# Side-chain swaps in a minibinder against a Micromonospora DUF6817 protein

The target, a DUF6817 domain-containing protein from Micromonospora: MGSLTRPSATRSTEAAAARLRRVHDRLAELECGVDAQLAGLAHAVYGTDGFDVTLLDRNDRATLRNLIGDDAEALVYLYGACDRRRTWRELATTGEIVDRFTDQTWHLSPGQMRPFVDLSIVNELDVIEQDPSTVDKYGEYFRSLFAAWAPIASPQVSSEVQRLLG

The starting minibinder, 75 residues long: VRFALSPESLEKFREASAKAKSRVDRIAVFFKFFFRAARERDDDDDDDDDDDDDDDIEELIEFFREKFRELMARR

Folding the sequences together gives this model.
Amino acid sequence: MGSLTRPSATRSTEAAAARLRRVHDRLAELECGVDAQLAGLAHAVYGTDGFDVTLLDRNDRATLRNLIGDDAEALVYLYGACDRRRTWRELATTGEIVDRFTDQTWHLSPGQMRPFVDLSIVNELDVIEQDPSTVDKYGEYFRSLFAAWAPIASPQVSSEVQRLLG
Amino acid sequence: VRFALSPESLEKFREASAKAKSRVDRIAVFFKFFFRAARERDDDDDDDDDDDDDDDIEELIEFFREKFRELMARR
């Protein structure tokens, strides 16, 4: 038996587009690399943990690779595949992502770790800016998490964490 | 619940993409299909509004086109 309801229509589309634009603009302002910025523009293509909107089947990676290149596509895939509950707290220690699509574990290269962390932080900081009550509920969790990620993140991204979360 | 482009929509994307003159134009076509599909999924109470309501999608596509053009040139 299928679902009886669907998400609200036009606001869902506008919210998704606005979020992609804000995340990209912030990554650019913070001088993150080209692949991180490309991934920011496309980060929802395979969906993300906790969101129900995808553009491509996770098994069709060739389409996005042909559009934005392998390195940027890998960031988009890793961000969408990331099982946050099983990954985020251990990431700074393990350098590994649990893939929620396949249940495999991927080890990120040093070149992948920084842009992945930068994208993840900037995306969450956008959530905090759009809904400051998030700090009341999750502020301690994010402060601890992003402190553990600080040696990996770009310096300007880490400074932005301190500005918004103190 | 996960959503992906239907096989029919993906085929239409591939046909339009083959006609595009550049990779940036193919990316623009890609996001056009993304936002159109998301709108159709979200909009169940259709009032038969004209296709001219796609102007907001076209503005969004132009933003993505410009940003991808800038970033791809920096490679």
């Amino acid at each position: 038996m299928g679902s009886l309801t669907r998400p609200s229509a036009t606001r869902s589309t506008e919210a998704a587009a606005a979020r992609l634009r804000r995340v990209h603009d912030r990554l650019a302002e913070l001088e993150c690399g080209v692949d991180a910025q490309l991934a920011g523009l496309a980060h929802a293509v395979y969906g993300t943990d906790g969101f129900d909107v995808t553009l491509l089947d996770r098994n069709d990676r060739a389409t996005l690779r042909n559009l934005i290149g392998d390195d940027a596509e890998a960031l988009v895939y890793l961000y969408g595949a990331c099982d946050r509950r099983r990954t985020w707290r251990e990431l700074a220690t393990t350098g590994e992502i649990v893939d929620r699509f396949t249940d495999q574990t991927w080890h990120l290269s040093p070149g992948q770790m920084r842009p992945f962390v930068d994208l993840s932080i900037v995306n969450e900081l956008d959530v905090i800016e759009q809904d400051p009550s998030t700090v009341d509920k999750y502020g301690e969790y994010f402060r601890s998490l992003f402190a553990a990620w600080a040696p990996i993140a770009s310096p300007q991204v880490s400074s932005e964490v301190q500005r918004l979360l103190g | 619940v996960r959503f992906a482009l239907s096989p029919e929509s993906l085929e239409k994307f591939r046909e339009a993409s083959a006609k595009a003159k550049s990779r940036v134009d193919r990316i623009a076509v890609f996001f056009k299909f993304f936002f159109r599909a998301a709108r159709e999924r979200d909009d169940d109470d259709d009032d038969d509004d004209d296709d001219d309501d796609d102007d907001d999608i076209e503005e969004l596509i132009e933003f993505f086109r410009e940003k991808f053009r800038e970033l791809m040139a920096r490679r």

The site was largely hydrophobic. Binder helix 3 lay against target Ala17, Leu20, Leu38 and Leu41, while helix 2 reached target Val53, Leu55 and Leu67. The binder's N-terminus hydrogen-bonded to the target loop at Asp52 and Thr54, and its C-terminus formed a salt bridge with target Asp35.

All structures and binding outcomes here were computed, and none was measured. Each candidate was made from the parent sequence, the best design up to that point, and compared with it. Residues belong to the binder unless marked as the target's.

## Helix 2 and the edges of the site

The first candidate, p.Arg23Ser, scored below the parent sequence and was dropped. Arg23 had hydrogen-bonded to the backbone of target Asn66 and rested against target Leu67. Serine was probably too short to do the same, although the candidate could not be placed reliably enough to check.

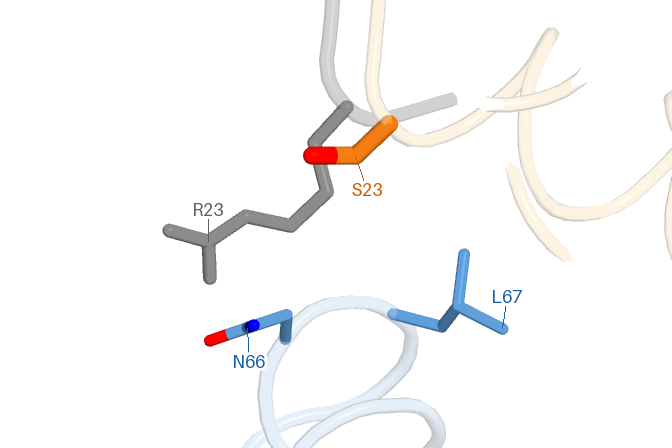
The p.Arg23Ser swap, with the old side chain in gray, the new one in orange, and target Asn66 and Leu67 in blue. Dashes in these pictures mark polar contacts in a single prediction; the description keeps to bonds found in a majority of the models.

With p.Ala38Val, predicted affinity rose, and the swap was kept. Alanine had only grazed target Thr13, whereas valine packed against target Ser12 and Ala16. Its extra methyl groups plausibly filled space beside these small residues. Nearby, Phe34 gained target Ala44 and Phe35 gained target Ala16.

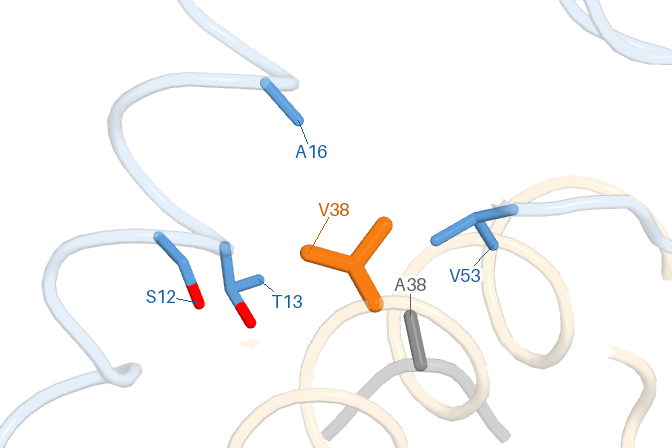
The p.Ala38Val swap beside target Ser12, Thr13, Ala16 and Val53.

## The face of helix 3

The swap p.Phe68Tyr was favored by the calculation and joined the parent sequence. The ring stayed against target Leu38 and Ile68 and added both packing and a backbone hydrogen bond at target Leu67. Tyrosine appeared to suit a hydrophobic patch with a backbone partner for its hydroxyl at the rim.

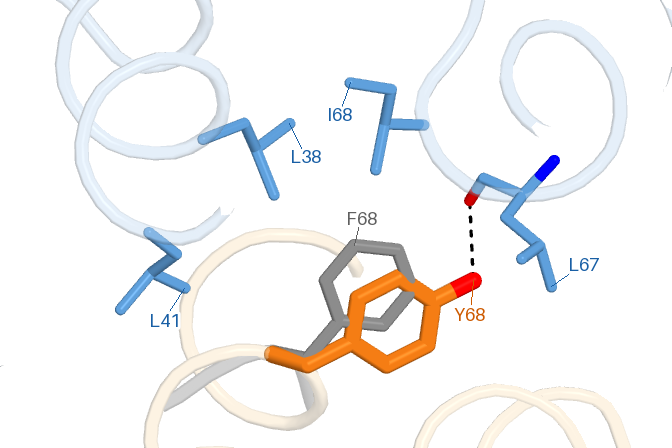
The p.Phe68Tyr swap among target Leu38, Leu41, Leu67 and Ile68.

With p.Asp56Lys, computed binding went down sharply, and the candidate was discarded. Aspartate had only brushed target Thr10, while lysine formed a salt bridge with target Glu14. However, Arg2, Phe35 and Arg39 lost their packing on target Phe101, Ala16 and Ala9, respectively. Surface salt bridges compete with water, and this one may have been worth less than the lost packing.

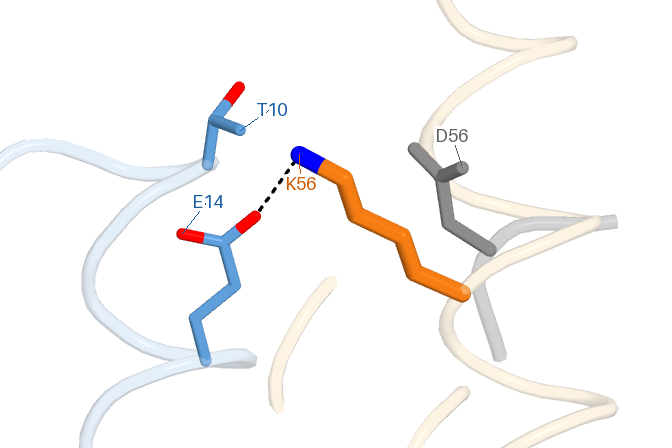
The p.Asp56Lys swap near target Thr10 and Glu14.

The candidate p.Asp56Lys/p.Phe63Trp scored about level with the parent sequence and was not adopted. Lys56 again paired with target Glu14. Trp63 kept phenylalanine's contacts with target Arg21 and His24 but exchanged target Asp25 for Leu41. Since the lysine alone had been so costly, tryptophan seemed to compensate, perhaps by reaching more hydrophobic surface.

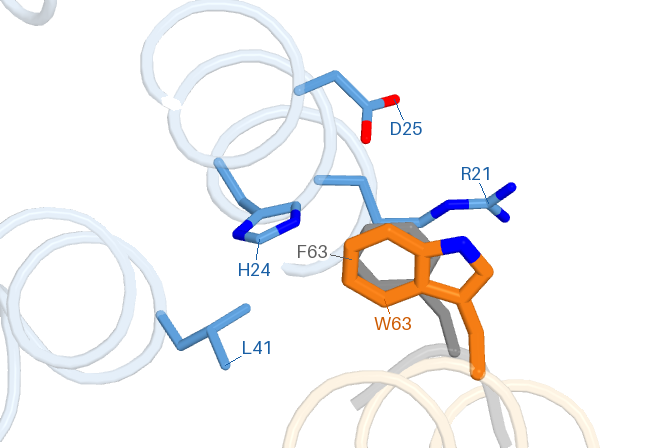
The p.Phe63Trp swap with target Arg21, His24, Asp25 and Leu41.

## The N-terminal segment and the helical core

Predicted affinity hardly moved with p.Arg2Lys/p.Asp43Glu, and neither swap was kept. Arg2 had hydrogen-bonded to the backbone of target Tyr46 and packed against target Gly47, Thr54 and Phe101. Lysine gave up these contacts and traded one like-charged neighbor, target Arg100, for another, target Arg58. Glu43 made fuller contact with target Ala9 than aspartate had, so gains and losses may have canceled.

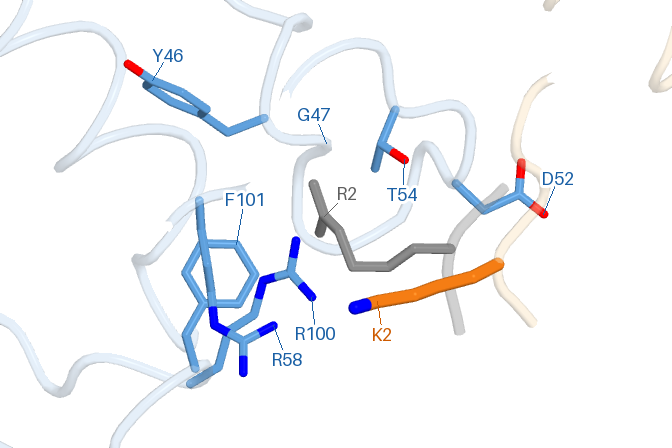
The p.Arg2Lys swap near target Tyr46, Gly47, Thr54, Arg58, Arg100 and Phe101.

The candidate p.Phe3Met/p.Ala4Val/p.Phe31Asn scored far below the parent sequence and was rejected. Phe3 had paired its backbone with target Asp52 and Thr54, Ala4 had made little contact, and Phe31 had rested on target Leu41. A polar asparagine beside that leucine was a plausible liability, but the new arrangement was uncertain and no single swap could be blamed.

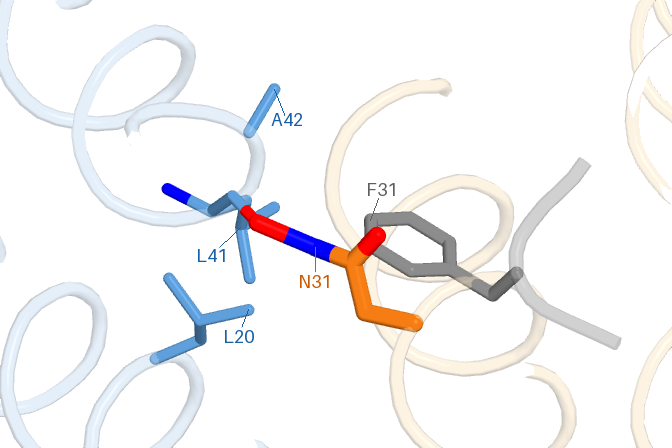
The p.Phe31Asn swap beside target Leu20, Leu41 and Ala42.

The swap p.Tyr68Trp was strongly disfavored by the calculation, so tyrosine stayed. Tryptophan retained the packing on target Leu38, Leu67 and Ile68, and even the hydrogen bond, so local contacts did not explain the drop. Its bulk may have shifted the binder, since Arg26 lost target Leu67 and Arg2 lost target Tyr46 and Phe101.

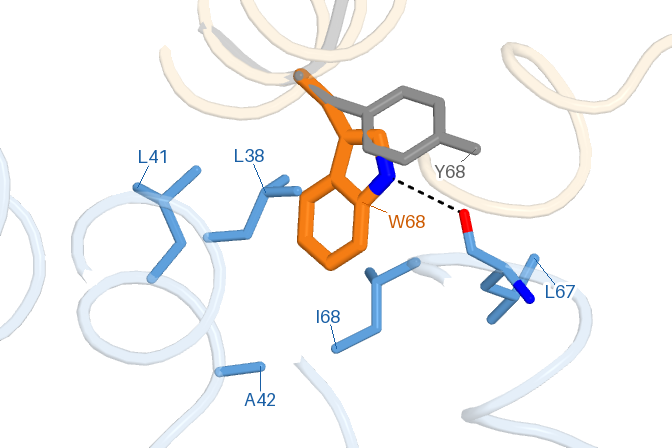
The p.Tyr68Trp swap among target Leu38, Leu41, Ala42, Leu67 and Ile68.

With p.Arg39Gln, predicted affinity fell steeply, and arginine was retained. Both side chains packed against target Ala9, leaving no clear local cause. The effect may have been indirect: Arg2 again lost target Tyr46 and Phe101, and Phe3 lost a hydrogen bond to target Thr54.

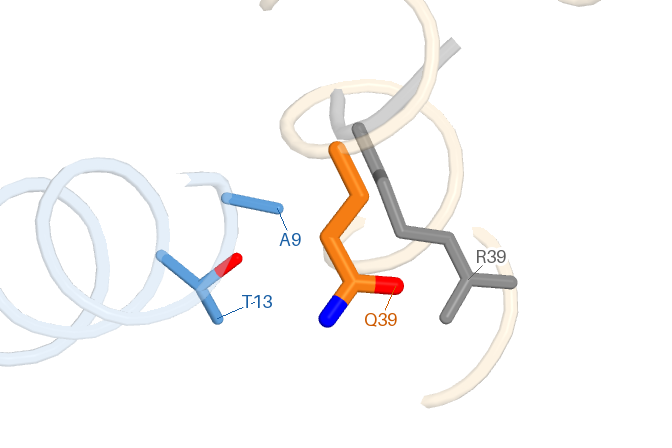
The p.Arg39Gln swap next to target Ala9 and Thr13.

## Helix 2 around target Leu55

Computed binding went up with p.Phe30Leu/p.Phe63Trp, and both swaps were carried forward. Leu30 kept target Val45, Leu55 and Leu56 but no longer reached target Leu64 and Leu67. Trp63 again exchanged target Asp25 for Leu41, and Ala4 gained a backbone hydrogen bond with target Thr54. Tryptophan's earlier showing suggested that it contributed, although neither swap was tested alone in this parent sequence.

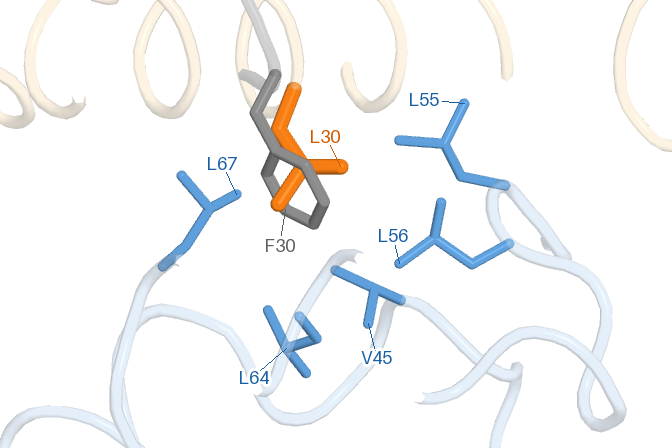
The p.Phe30Leu swap with target Val45, Leu55, Leu56, Leu64 and Leu67.

The candidate p.Phe3Tyr/p.Leu30Ile left predicted affinity about the same and was set aside. Either ring at position 3 only skimmed target Thr54. Isoleucine held target Leu55 and Leu56 while losing target Val45, which suggested that this patch tolerated different aliphatic shapes.

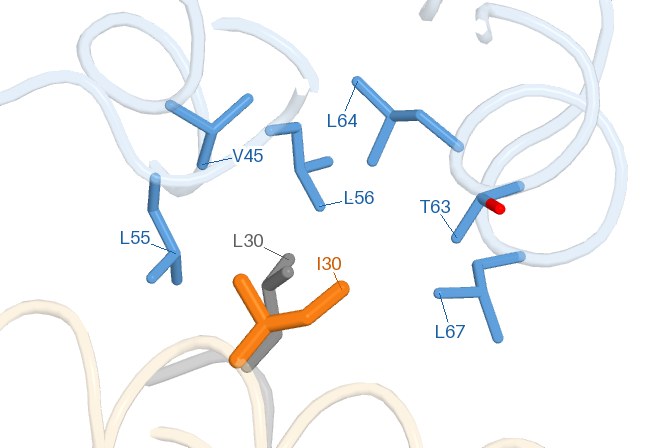
The p.Leu30Ile swap near target Val45, Leu55, Leu56 and Leu67.

The swap p.Phe33Ala scored below the parent sequence and was not kept. Both residues made only marginal contact with target Leu55, but Val1, Ala4 and Phe13 lost target contacts while Phe31 and Phe34 gained some. The ring may have supported the binder's own fold and so positioned other residues.

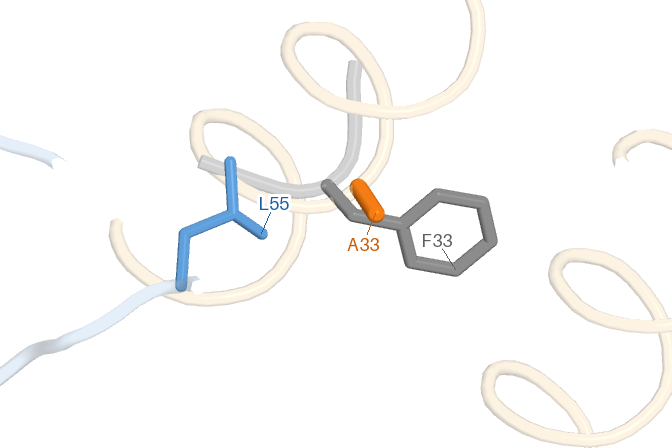
The p.Phe33Ala swap beside target Leu55.

For p.Arg23Tyr/p.Phe31Tyr/p.Phe33Leu, computed binding went far down, and the parent sequence stood. Arg23 had packed on target Leu67 and Phe31 on target Leu41, with Phe33 at the fringe of target Leu55. The candidate yielded no dependable model of the complex. A hydroxyl at position 31 might have fitted poorly in hydrophobic surroundings, but the three effects could not be separated.

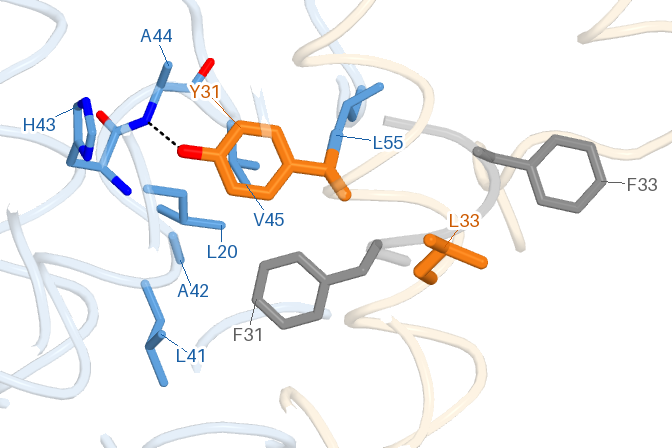
The p.Phe31Tyr/p.Phe33Leu swaps with target Leu20, Leu41, Ala42, Val45 and Leu55.

## The C-terminus and the patch around target Leu41

The candidate p.Arg75Lys scored on a par with the parent sequence, which was retained. Lysine preserved arginine's salt bridge with target Asp35 and its hydrogen bond to the backbone of target Ile68, and added packing on target Val34 and Leu38. Either positive side chain seemed to serve.

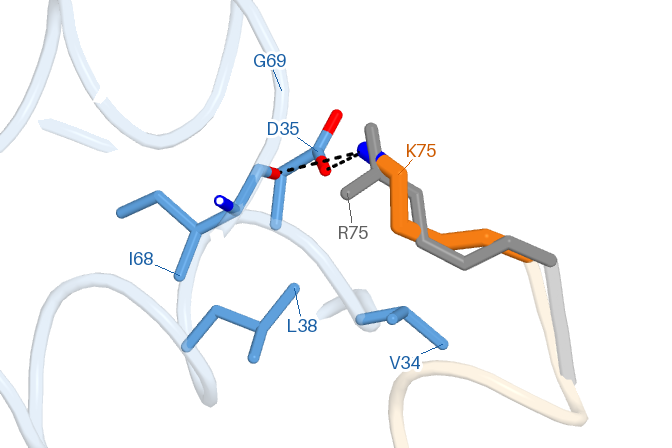
The p.Arg75Lys swap among target Val34, Asp35, Leu38, Ile68 and Gly69.

With p.Ile27Phe/p.Ala37Leu/p.Arg75Lys, predicted affinity rose, and all three swaps entered the parent sequence. Ile27 had contacted target Leu67, whereas phenylalanine also reached target Leu41 and Ile68. Leu37 packed against target Val53, which alanine had scarcely reached, and Lys75 repeated its earlier contacts. Because the lysine alone had been neutral, the gain probably came from one or both of the larger hydrophobic residues.

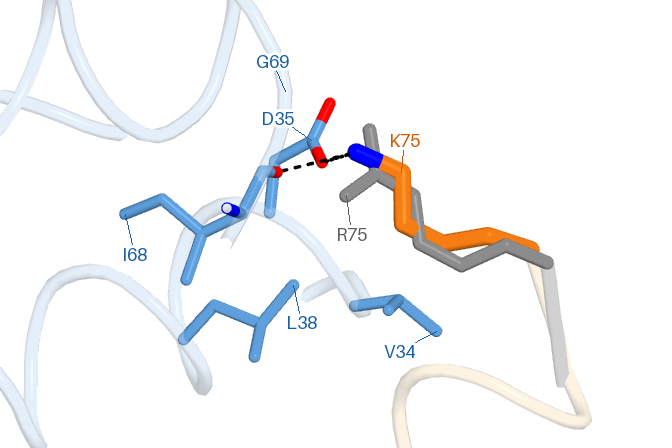
The p.Arg75Lys swap of this candidate, with target Val34, Asp35, Leu38, Ile68 and Gly69.

With p.Phe31Met, computed binding was essentially unchanged, and phenylalanine stayed. The ring had packed against target Leu20 and Leu41, which methionine touched only lightly. New contacts from Phe34 to target Leu20, and from Leu37 to target Thr54 and Leu55, may have made up the difference.

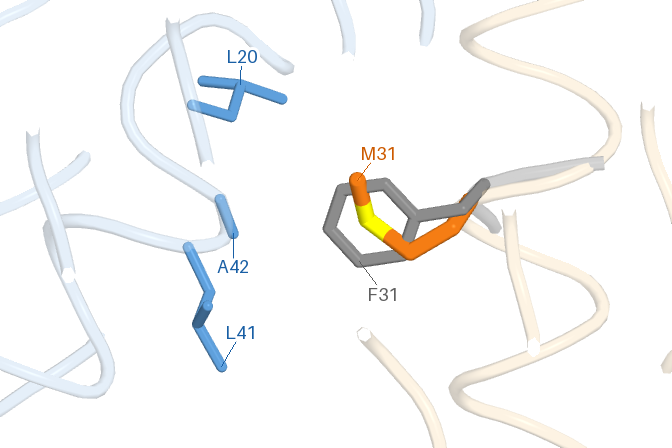
The p.Phe31Met swap beside target Leu20, Leu41 and Ala42.

## The whole interface

The best design carried p.Ile27Phe/p.Phe30Leu/p.Ala37Leu/p.Ala38Val/p.Phe63Trp/p.Phe68Tyr/p.Arg75Lys. It scored far above the starting minibinder, and its interface was predicted with confidence.

Its sequence: VRFALSPESLEKFREASAKAKSRVDRFAVLFKFFFRLVRERDDDDDDDDDDDDDDDIEELIEWFREKYRELMARK

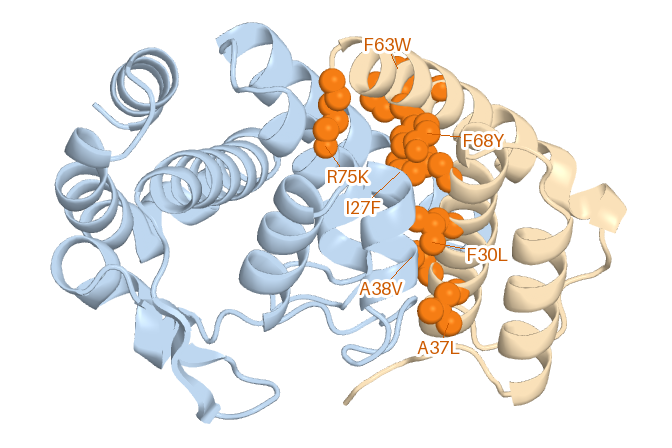
The final complex, with the target in pale blue, the binder in pale orange and the side chains that differ from the start as orange spheres.

The predictions favored a broad hydrophobic face fitted closely to the target. On helix 2, that meant Val38 against target Ser12 and Ala16, an aliphatic residue at position 30 against target Leu55 and Leu56, and the larger Phe27 and Leu37, which were tested only together. Phe31, Phe34 and Phe35 completed the face, with methionine tolerated at position 31. On helix 3, the predictions favored Trp63 reaching target Leu41 and Tyr68 bonding to the backbone of target Leu67. At the ends, the best design kept backbone pairing with target Asp52 and Thr54 and a positive residue at position 75 beside target Asp35.

The calculation disfavored tryptophan at position 68, serine at 23, alanine at 33, glutamine at 39, and combinations that put asparagine or tyrosine at 31. It also disfavored lysine at 56 on its own, despite the salt bridge it made.